The binder, a nanobody, covers a helical surface on an OmpH family outer membrane protein from Hymenobacteraceae, where small nonpolar side chains and a tyrosine lie among charged residues.

Target sequence: MLLLSLFLVSNLSQAQTPITQVHKAADKLTREMVSVLQLNEADAVQLYKYNRERFTKLATLQQQAAQLTQRQEDLKRSQLEQEYHERIFRILNAQQYVQYKRFKESRREFTQPTQVMASLGR

Starting nanobody: QVQLVESGGGLVQAGGTLKLSCAASGSISSFDTMAWYRQAPGKQRELVASIILGRLRLYADSVKGRFTISKDNAENTLYLRMNSLKPEDTAVYYCKALRIPGDDYYNYWGQGTQVTVSS

Folding the sequences together gives this model.
Amino acid sequence: MLLLSLFLVSNLSQAQTPITQVHKAADKLTREMVSVLQLNEADAVQLYKYNRERFTKLATLQQQAAQLTQRQEDLKRSQLEQEYHERIFRILNAQQYVQYKRFKESRREFTQPTQVMASLGR
Amino acid sequence: QVQLVESGGGLVQAGGTLKLSCAASGSISSFDTMAWYRQAPGKQRELVASIILGRLRLYADSVKGRFTISKDNAENTLYLRMNSLKPEDTAVYYCKALRIPGDDYYNYWGQGTQVTVSS
């Protein structure tokens, strides 16, 4: 006796993470980084822009992921992370950069970005 | 030329509340940051609170939960509401604005307003 399970496949668009939730998460990270790295106001302006850009690009990549192979998704993520880290490197002095490397190793926003972005949709 | 003028300082007992105002002679929406700094006698000027790009509010650890920075673009005024004041908050409080056109940046400072918190 063969049991067939029918799963309804919805053609409805998946709910996108609202941009306000993306920006809110980026801003939380920015506050923490400004404190840890002891950034001045001008550098804080740059970091604010970079974090919102990074989180927005990660959210866009998450939305596109069903249309990509794993290799394509990994390449796109690697490219956007490299661009972000190069921008951060340019604004930090040597001591701040050491603190930045330690900070990212402890933060899910850097070690598990895909999981963090998935959690914002809830 | 942008001018910043602080007001609302004064003498208050510990635990009290003050609201500082900073009136700008031009549109405050044109600044990349607006902030409050303070300088106690014999100390360096320190950041108290800032608004980055009209969105992100930052606070010194010593004032988190007690002070609130805000602005009113229509009135061209920056505010600092100070609750639960302590003697350690005694300082001259300065309004600051920052513009970053291209690769240059310009700082604008007010004259300061004295806040004195008595025990």
């Amino acid at each position: 006796m063969l049991l067939l399970s029918l799963f309804l496949v919805s053609n409805l668009s998946q709910a996108q993470t609202p941009i306000t939730q993306v920006h809110k998460a980026a801003d939380k990270l920015t506050r923490e980084m400004v404190s840890v790295l002891q950034l001045n106001e001008a550098d804080a302006v740059q970091l604010y822009k970079y974090n919102r850009e990074r989180f927005t690009k990660l959210a866009t990549l998450q939305q596109q992921a069903a249309q990509l192979t794993q290799r394509q998704e990994d390449l796109k993520r690697s490219q956007l992370e490299q661009e972000y880290h190069e921008r951060i490197f340019r604004i930090l002095n040597a001591q701040q950069y050491v603190q930045y490397k330690r900070f990212k190793e402890s933060r899910r926003e850097f070690t598990q970005p895909t999981q963090v972005m998935a959690s914002l949709g809830r | 030329q942008v001018q910043l003028v602080e007001s609302g300082g004064g003498l208050v007992q510990a635990g009290g509340t003050l609201k500082l105002s900073c009136a700008a002679s031009g549109s405050i929406s044109s600044f990349d940051t607006m902030a409050w700094y303070r300088q106690a006698p014999g100390k360096q000027r320190e950041l108290v609170a800032s608004i980055i790009l009209g969105r992100l509010r930052l606070y010194a650890d010593s004032v988190k939960g007690r002070f609130t920075i805000s602005k009113d673009n229509a009135e061209n005024t920056l505010y600092l509401r100070m609750n639960s004041l302590k003697p350690e908050d005694t300082a001259v409080y300065y309004c600051k604005a920052l513009r970053i056109p291209g690769d240059d940046y310009y700082n604008y400072w007010g004259q300061g307003t004295q806040v004195t918190v008595s025990s």

Numbering is sequential along each chain and follows no antibody scheme. At the start, the binder's Thr33, Tyr37, Ser50 and Lys96 surround target Glu41, while its CDR2 and CDR3 loops cover target Ala42, Val45 and Tyr48. All structures and binding changes here come from computed predictions, not from measurements.

## Round 1

To start simply, what does swapping Ala35 to Lys and Arg55 to Trp do to affinity? It lowers the predicted affinity. Ala35 in CDR1 originally grazes target Glu41, and Arg55 in CDR2 rests on target Tyr48. The variant has no reliable placement, perhaps because one of the bulkier side chains fits poorly. The starting design remains the current lead.

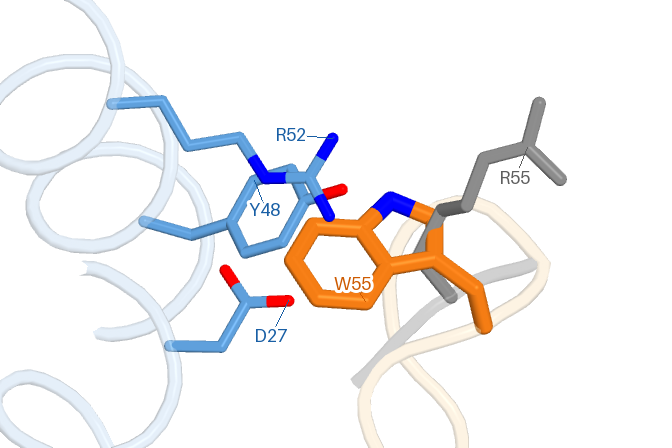
Arg55 to Trp on the earlier pose near target Asp27, Tyr48 and Arg52, with the old side chain gray, the new one orange and target residues blue. Each close-up shows one of several predicted models, with close polar atoms joined by dashes; the discussion ignores those that don't recur across predictions.

## Round 2

With Thr33 to Ser and Ile52 to Leu, is the complex more or less stable? Far more stable, by prediction, and this becomes the current lead. Ser33 in CDR1 keeps the hydrogen bond to target Glu41 and now also nestles against it. Leu52 in CDR2 holds target Ala44 and Val45 but leaves Tyr48. Binder Leu58 gains target Val34, while binder Ser50 and Arg55 release target Glu41 and Tyr48, respectively. Both swaps remove a branch near the backbone, which may ease the fit, though neither is tested alone.

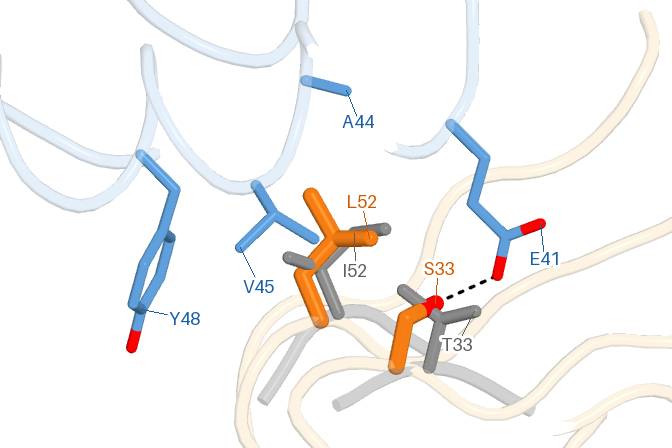
Thr33 to Ser and Ile52 to Leu beside target Glu41, Ala44, Val45 and Tyr48.

## Round 3

If the binder carries Asp103 to Gly and Asp104 to Arg, does binding get stronger? No, predicted binding stays about the same. Neither CDR3 position steadily touches the target, before or after. A backbone hydrogen bond appears between binder Arg57 and target Arg31 without evident benefit, and the swaps are dropped.

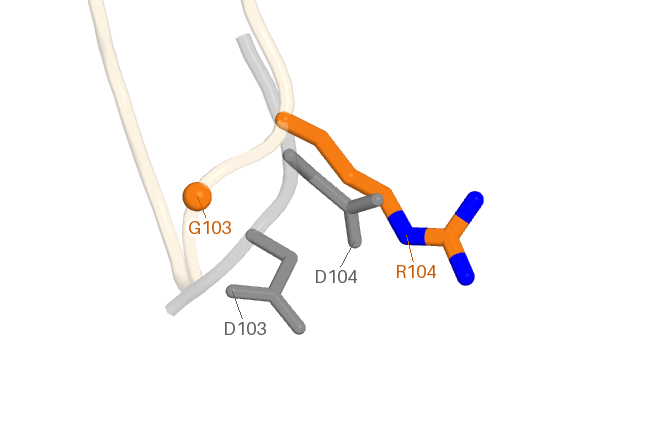
Asp103 to Gly and Asp104 to Arg, with no target residue near enough to draw.

## Round 4

Do Arg57 to Tyr and Tyr105 to Lys reduce affinity? Yes, they are predicted to, so neither is kept. In the current lead, Arg57 in CDR2 brushes target Arg31 and Tyr105 in CDR3 lies against target Ala42. The variant docks differently, with Tyr57 just reaching target Gln21 and Lys105 near target Arg77, where the like charges may repel.

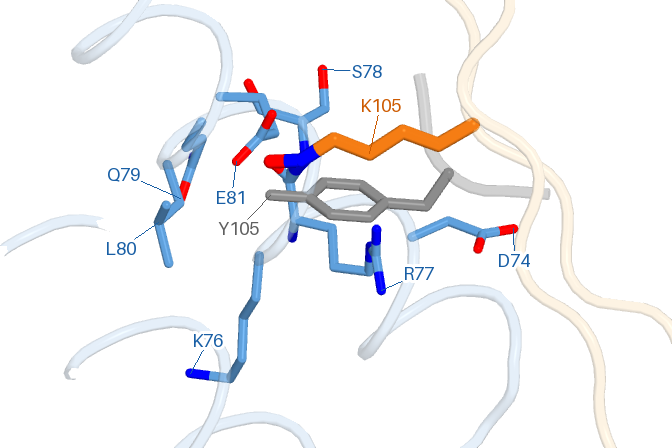
Tyr105 to Lys near target Lys76, Arg77 and Ser78, with the old binder laid onto the new pose.

## Round 5

What do Leu58 to Asp and Ile100 to Asn do to affinity? They cut it sharply in the prediction, and the current lead stands. Leu58 in CDR2 covers target Arg31 and Val34, and Ile100 in CDR3 covers target Ala42 and Val45. With the swaps, no dependable arrangement emerges. Polar replacements probably suit these largely nonpolar contacts badly.

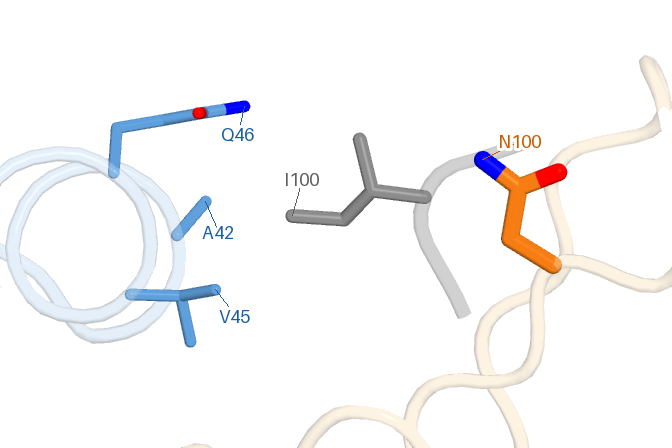
Ile100 to Asn on the earlier pose, beside target Ala42, Val45 and Gln46.

## Round 6

Would Leu53 to Tyr and Lys96 to Tyr make the complex more or less stable? Less stable, as modelled, so both are set aside. Tyr53 in CDR2 keeps the leucine's contacts with target Tyr48 and Lys49 and adds Val45. Tyr96 in CDR3 touches target Glu41 but cannot form the lysine's salt bridge. Binder Ser50 replaces Tyr37 in hydrogen bonding to that glutamate, and binder Leu56 loses target Asp27. The missing charge pair is a plausible cause.

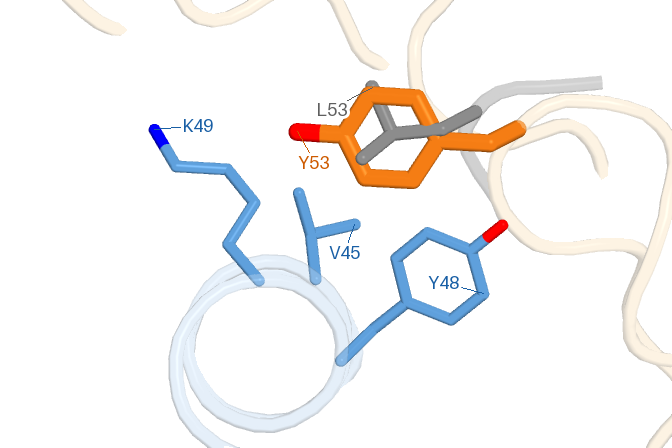
Leu53 to Tyr beside target Val45, Tyr48 and Lys49.

## Round 7

Does binding strengthen with Leu56 to Ser and Arg57 to Trp? No, it is expected to weaken greatly. In the current lead, which stays, Leu56 in CDR2 sits among target Asp27, Thr30, Arg31 and Tyr48, while Arg57 only skims target Arg31. The variant cannot be placed with confidence. Serine may be too small and polar for the leucine's niche, though the tryptophan could also contribute.

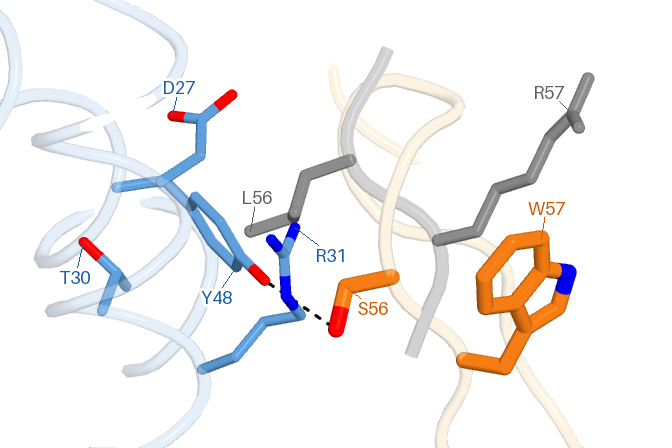
Leu56 to Ser and Arg57 to Trp with target Asp27, Thr30, Arg31 and Tyr48.

## Round 8

Is affinity reduced by Leu56 to Ile and Leu98 to Val? Yes, computed affinity falls steeply, and both leucines stay. Leu56 fills the niche beside target Tyr48, and Leu98 in CDR3 leans on target Glu41 and Ala42. The variant finds no settled position. Both replacements are nonpolar, so shape or reach seems to matter at one site or both.

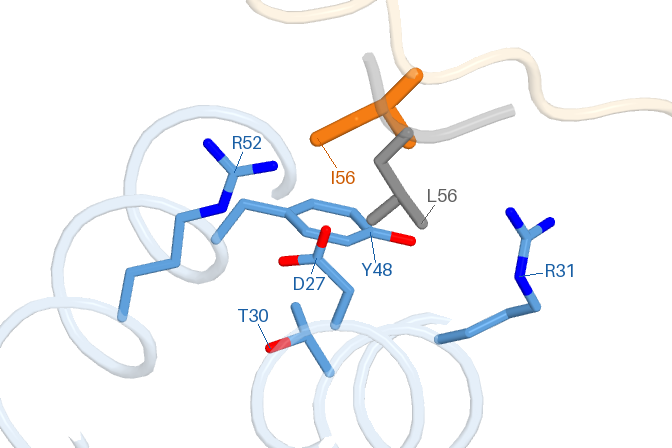
Leu56 to Ile among target Asp27, Thr30, Arg31, Tyr48 and Arg52.

## Round 9

What happens to affinity with Lys96 to Glu and Leu98 to His? It is predicted to drop a long way, and the pair is discarded. The lysine that pairs with target Glu41 becomes an acid, and the leucine against target Glu41 and Ala42 becomes a polar ring. Repulsion between the glutamates is a reasonable guess, but the modelled complex is too uncertain to show it.

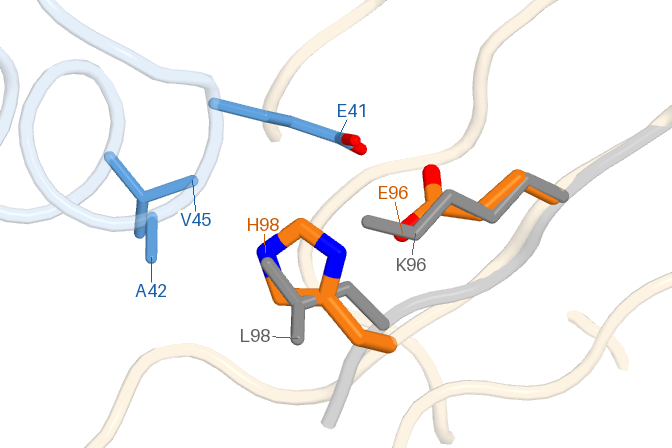
Lys96 to Glu and Leu98 to His on the earlier pose, near target Glu41, Ala42 and Val45.

## Round 10

If Arg57 to Leu and Leu98 to Pro go in, is the complex more or less stable? Less stable in the prediction, leaving the current lead unchanged. The binder shifts: position 57 trades a faint contact with target Arg31 for one with Val116, and position 98 leaves target Glu41 and Ala42 to graze Arg77. Proline may both remove useful packing and bend CDR3.

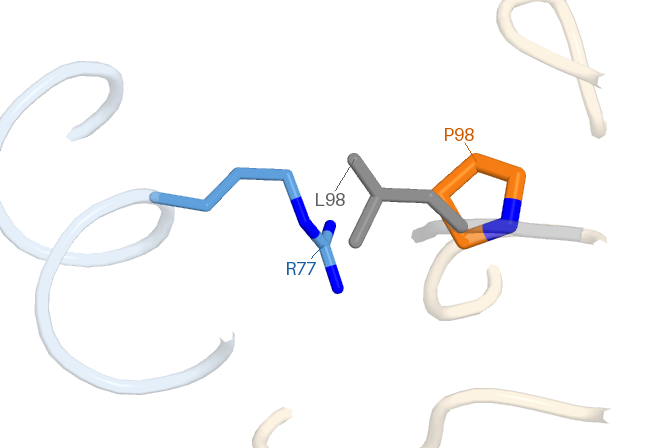
Leu98 to Pro near target Arg77, with the old binder laid onto the new pose.

## Round 11

Would a binder carrying Arg55 to Pro and Leu56 to Val bind more strongly? No, predicted binding weakens instead, and neither swap is retained. Pro55 removes a positive charge near target Arg52 but makes only glancing contacts. Val56 keeps target Asp27 and Tyr48 while losing Thr30 and Arg31. Binder Asp32 gains target Val45, apparently too little to offset the shorter side chain or stiffer loop.

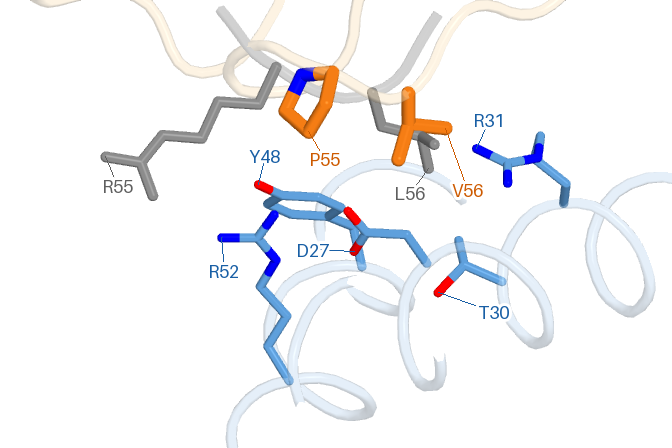
Arg55 to Pro and Leu56 to Val with target Asp27, Thr30, Arg31, Tyr48 and Arg52.

## Round 12

Do Leu53 to Gly and Asp104 to Arg reduce affinity? No, they raise predicted affinity greatly, and both join the current lead. Gly53 gives up the leucine's packing against target Tyr48 and Lys49, barely reaching the tyrosine, while binder Leu52 now settles against that ring. Position 104 still has no steady contact. Glycine may give its neighbour room, although it is not tested alone.

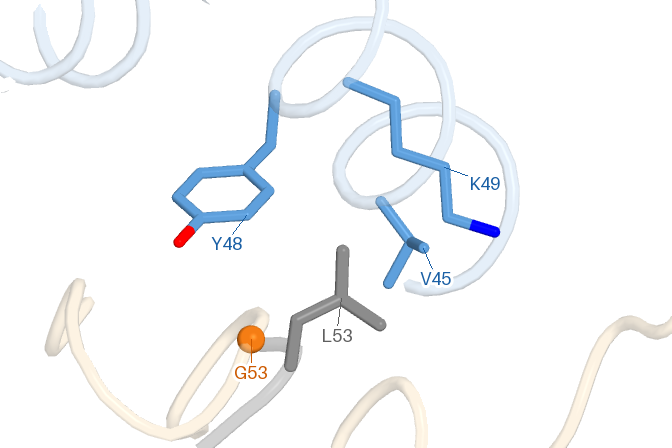
Leu53 to Gly beside target Val45, Tyr48 and Lys49.

## Round 13

What do Leu52 to Met and Arg57 to Tyr do to affinity? They lower it greatly, as computed, so the current lead holds. Met52 keeps target Ala44 and Val45 but loses Tyr48, and Tyr57 brushes target Arg31 as the arginine does. Binder Ser33 and Leu58 lose their packing against target Glu41 and Val34, respectively. These losses seem to outweigh binder Ile100's new contact with target Gln46 and backbone hydrogen bond to Lys49.

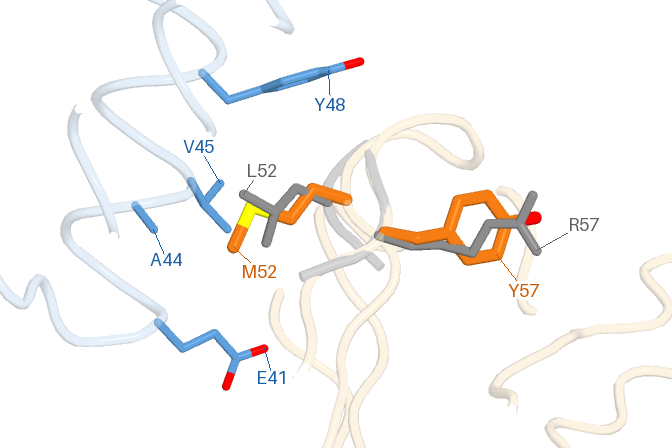
Leu52 to Met and Arg57 to Tyr with target Glu41, Ala44, Val45 and Tyr48.

## Round 14

Is the complex more or less stable with Gly53 to Val and Ile100 to His? Far less stable, by prediction, and both are rejected. In the current lead, Gly53 just reaches target Tyr48 and Ile100 rests on target Val45. The variant has no trustworthy docking. Valine may restrict CDR2, or histidine may suit the nonpolar patch poorly.

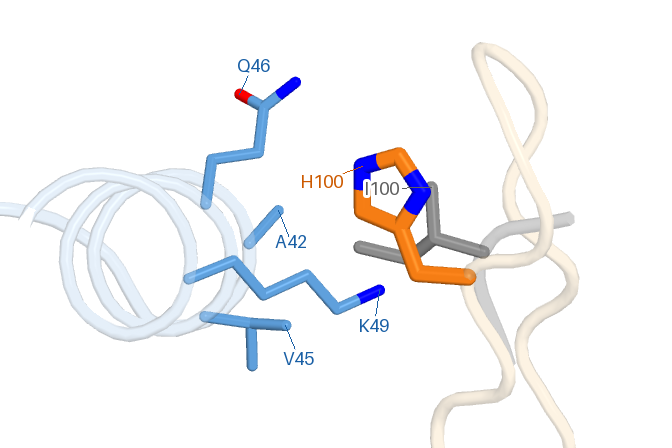
Ile100 to His near target Ala42, Val45, Gln46 and Lys49.

## Round 15

With Leu52 to Tyr and Gly53 to Pro, does binding get stronger? No, it is expected to become much weaker, so the current lead continues. Leu52 spans target Ala44, Val45 and Tyr48, with Gly53 at the tyrosine's edge, whereas the variant's placement is unresolved. A large ring may crowd this spot, and proline may forbid a backbone shape that glycine allows.

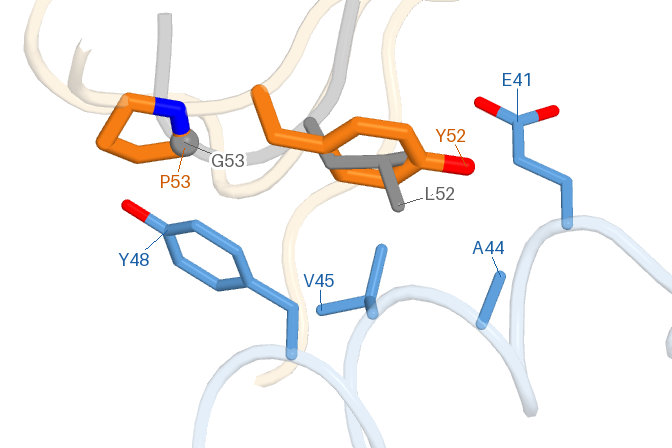
Leu52 to Tyr and Gly53 to Pro with target Glu41, Ala44, Val45 and Tyr48.

## Round 16

Does swapping Met34 to Leu and Asn107 to Asp reduce affinity? No, predicted affinity rises, making this the current lead. Neither position 34 in CDR1 nor 107 in CDR3 steadily touches the target, before or after. Elsewhere, binder Asp32 gains target Val45, and binder Ile100 gains target Ala42 and a backbone hydrogen bond to Lys49. The effect may be indirect, and the contacts do not reveal its route.

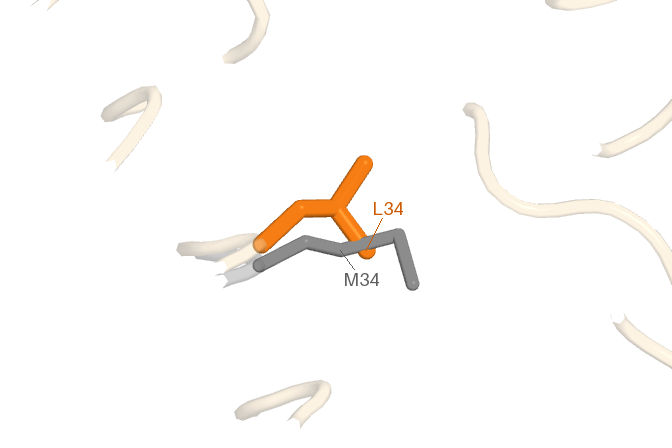
Met34 to Leu, with no target residue near enough to draw.

## What the target wants

The best design comes from round 16 and is predicted to bind far better than the start. It carries Thr33 to Ser, Met34 to Leu, Ile52 to Leu, Leu53 to Gly, Asp104 to Arg and Asn107 to Asp.

Final nanobody: QVQLVESGGGLVQAGGTLKLSCAASGSISSFDSLAWYRQAPGKQRELVASILGGRLRLYADSVKGRFTISKDNAENTLYLRMNSLKPEDTAVYYCKALRIPGDRYYDYWGQGTQVTVSS

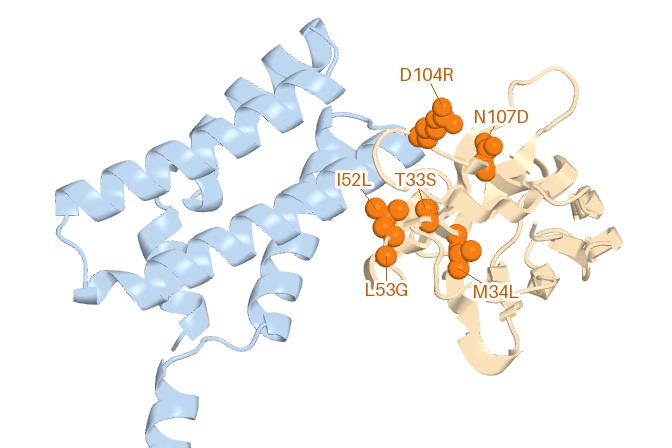
The whole final complex, with the target pale blue, the binder pale orange and side chains that differ from the start as orange spheres.

The predictions favor polar partners around target Glu41: hydrogen bonds from binder Ser33 and Tyr37, and a salt bridge from Lys96. Binder Asp32 adds a salt bridge to target Lys49.

Around these, they favor aliphatic binder side chains: Leu52 on target Ala44, Val45 and Tyr48; Leu56 on target Asp27, Thr30 and Tyr48; Leu58 on target Arg31 and Val34; Leu98 on target Glu41 and Ala42; and Ile100 on target Ala42 and Val45. Binder position 53 appears best left small and flexible.

Because the swaps come in pairs, individual blame is uncertain. Still, the predictions disfavor binders that lose the positive charge at 96, shorten or reshape the leucines at 52, 56 and 98, put polar groups at 58, 98 or 100, or bring proline into the contacting loops.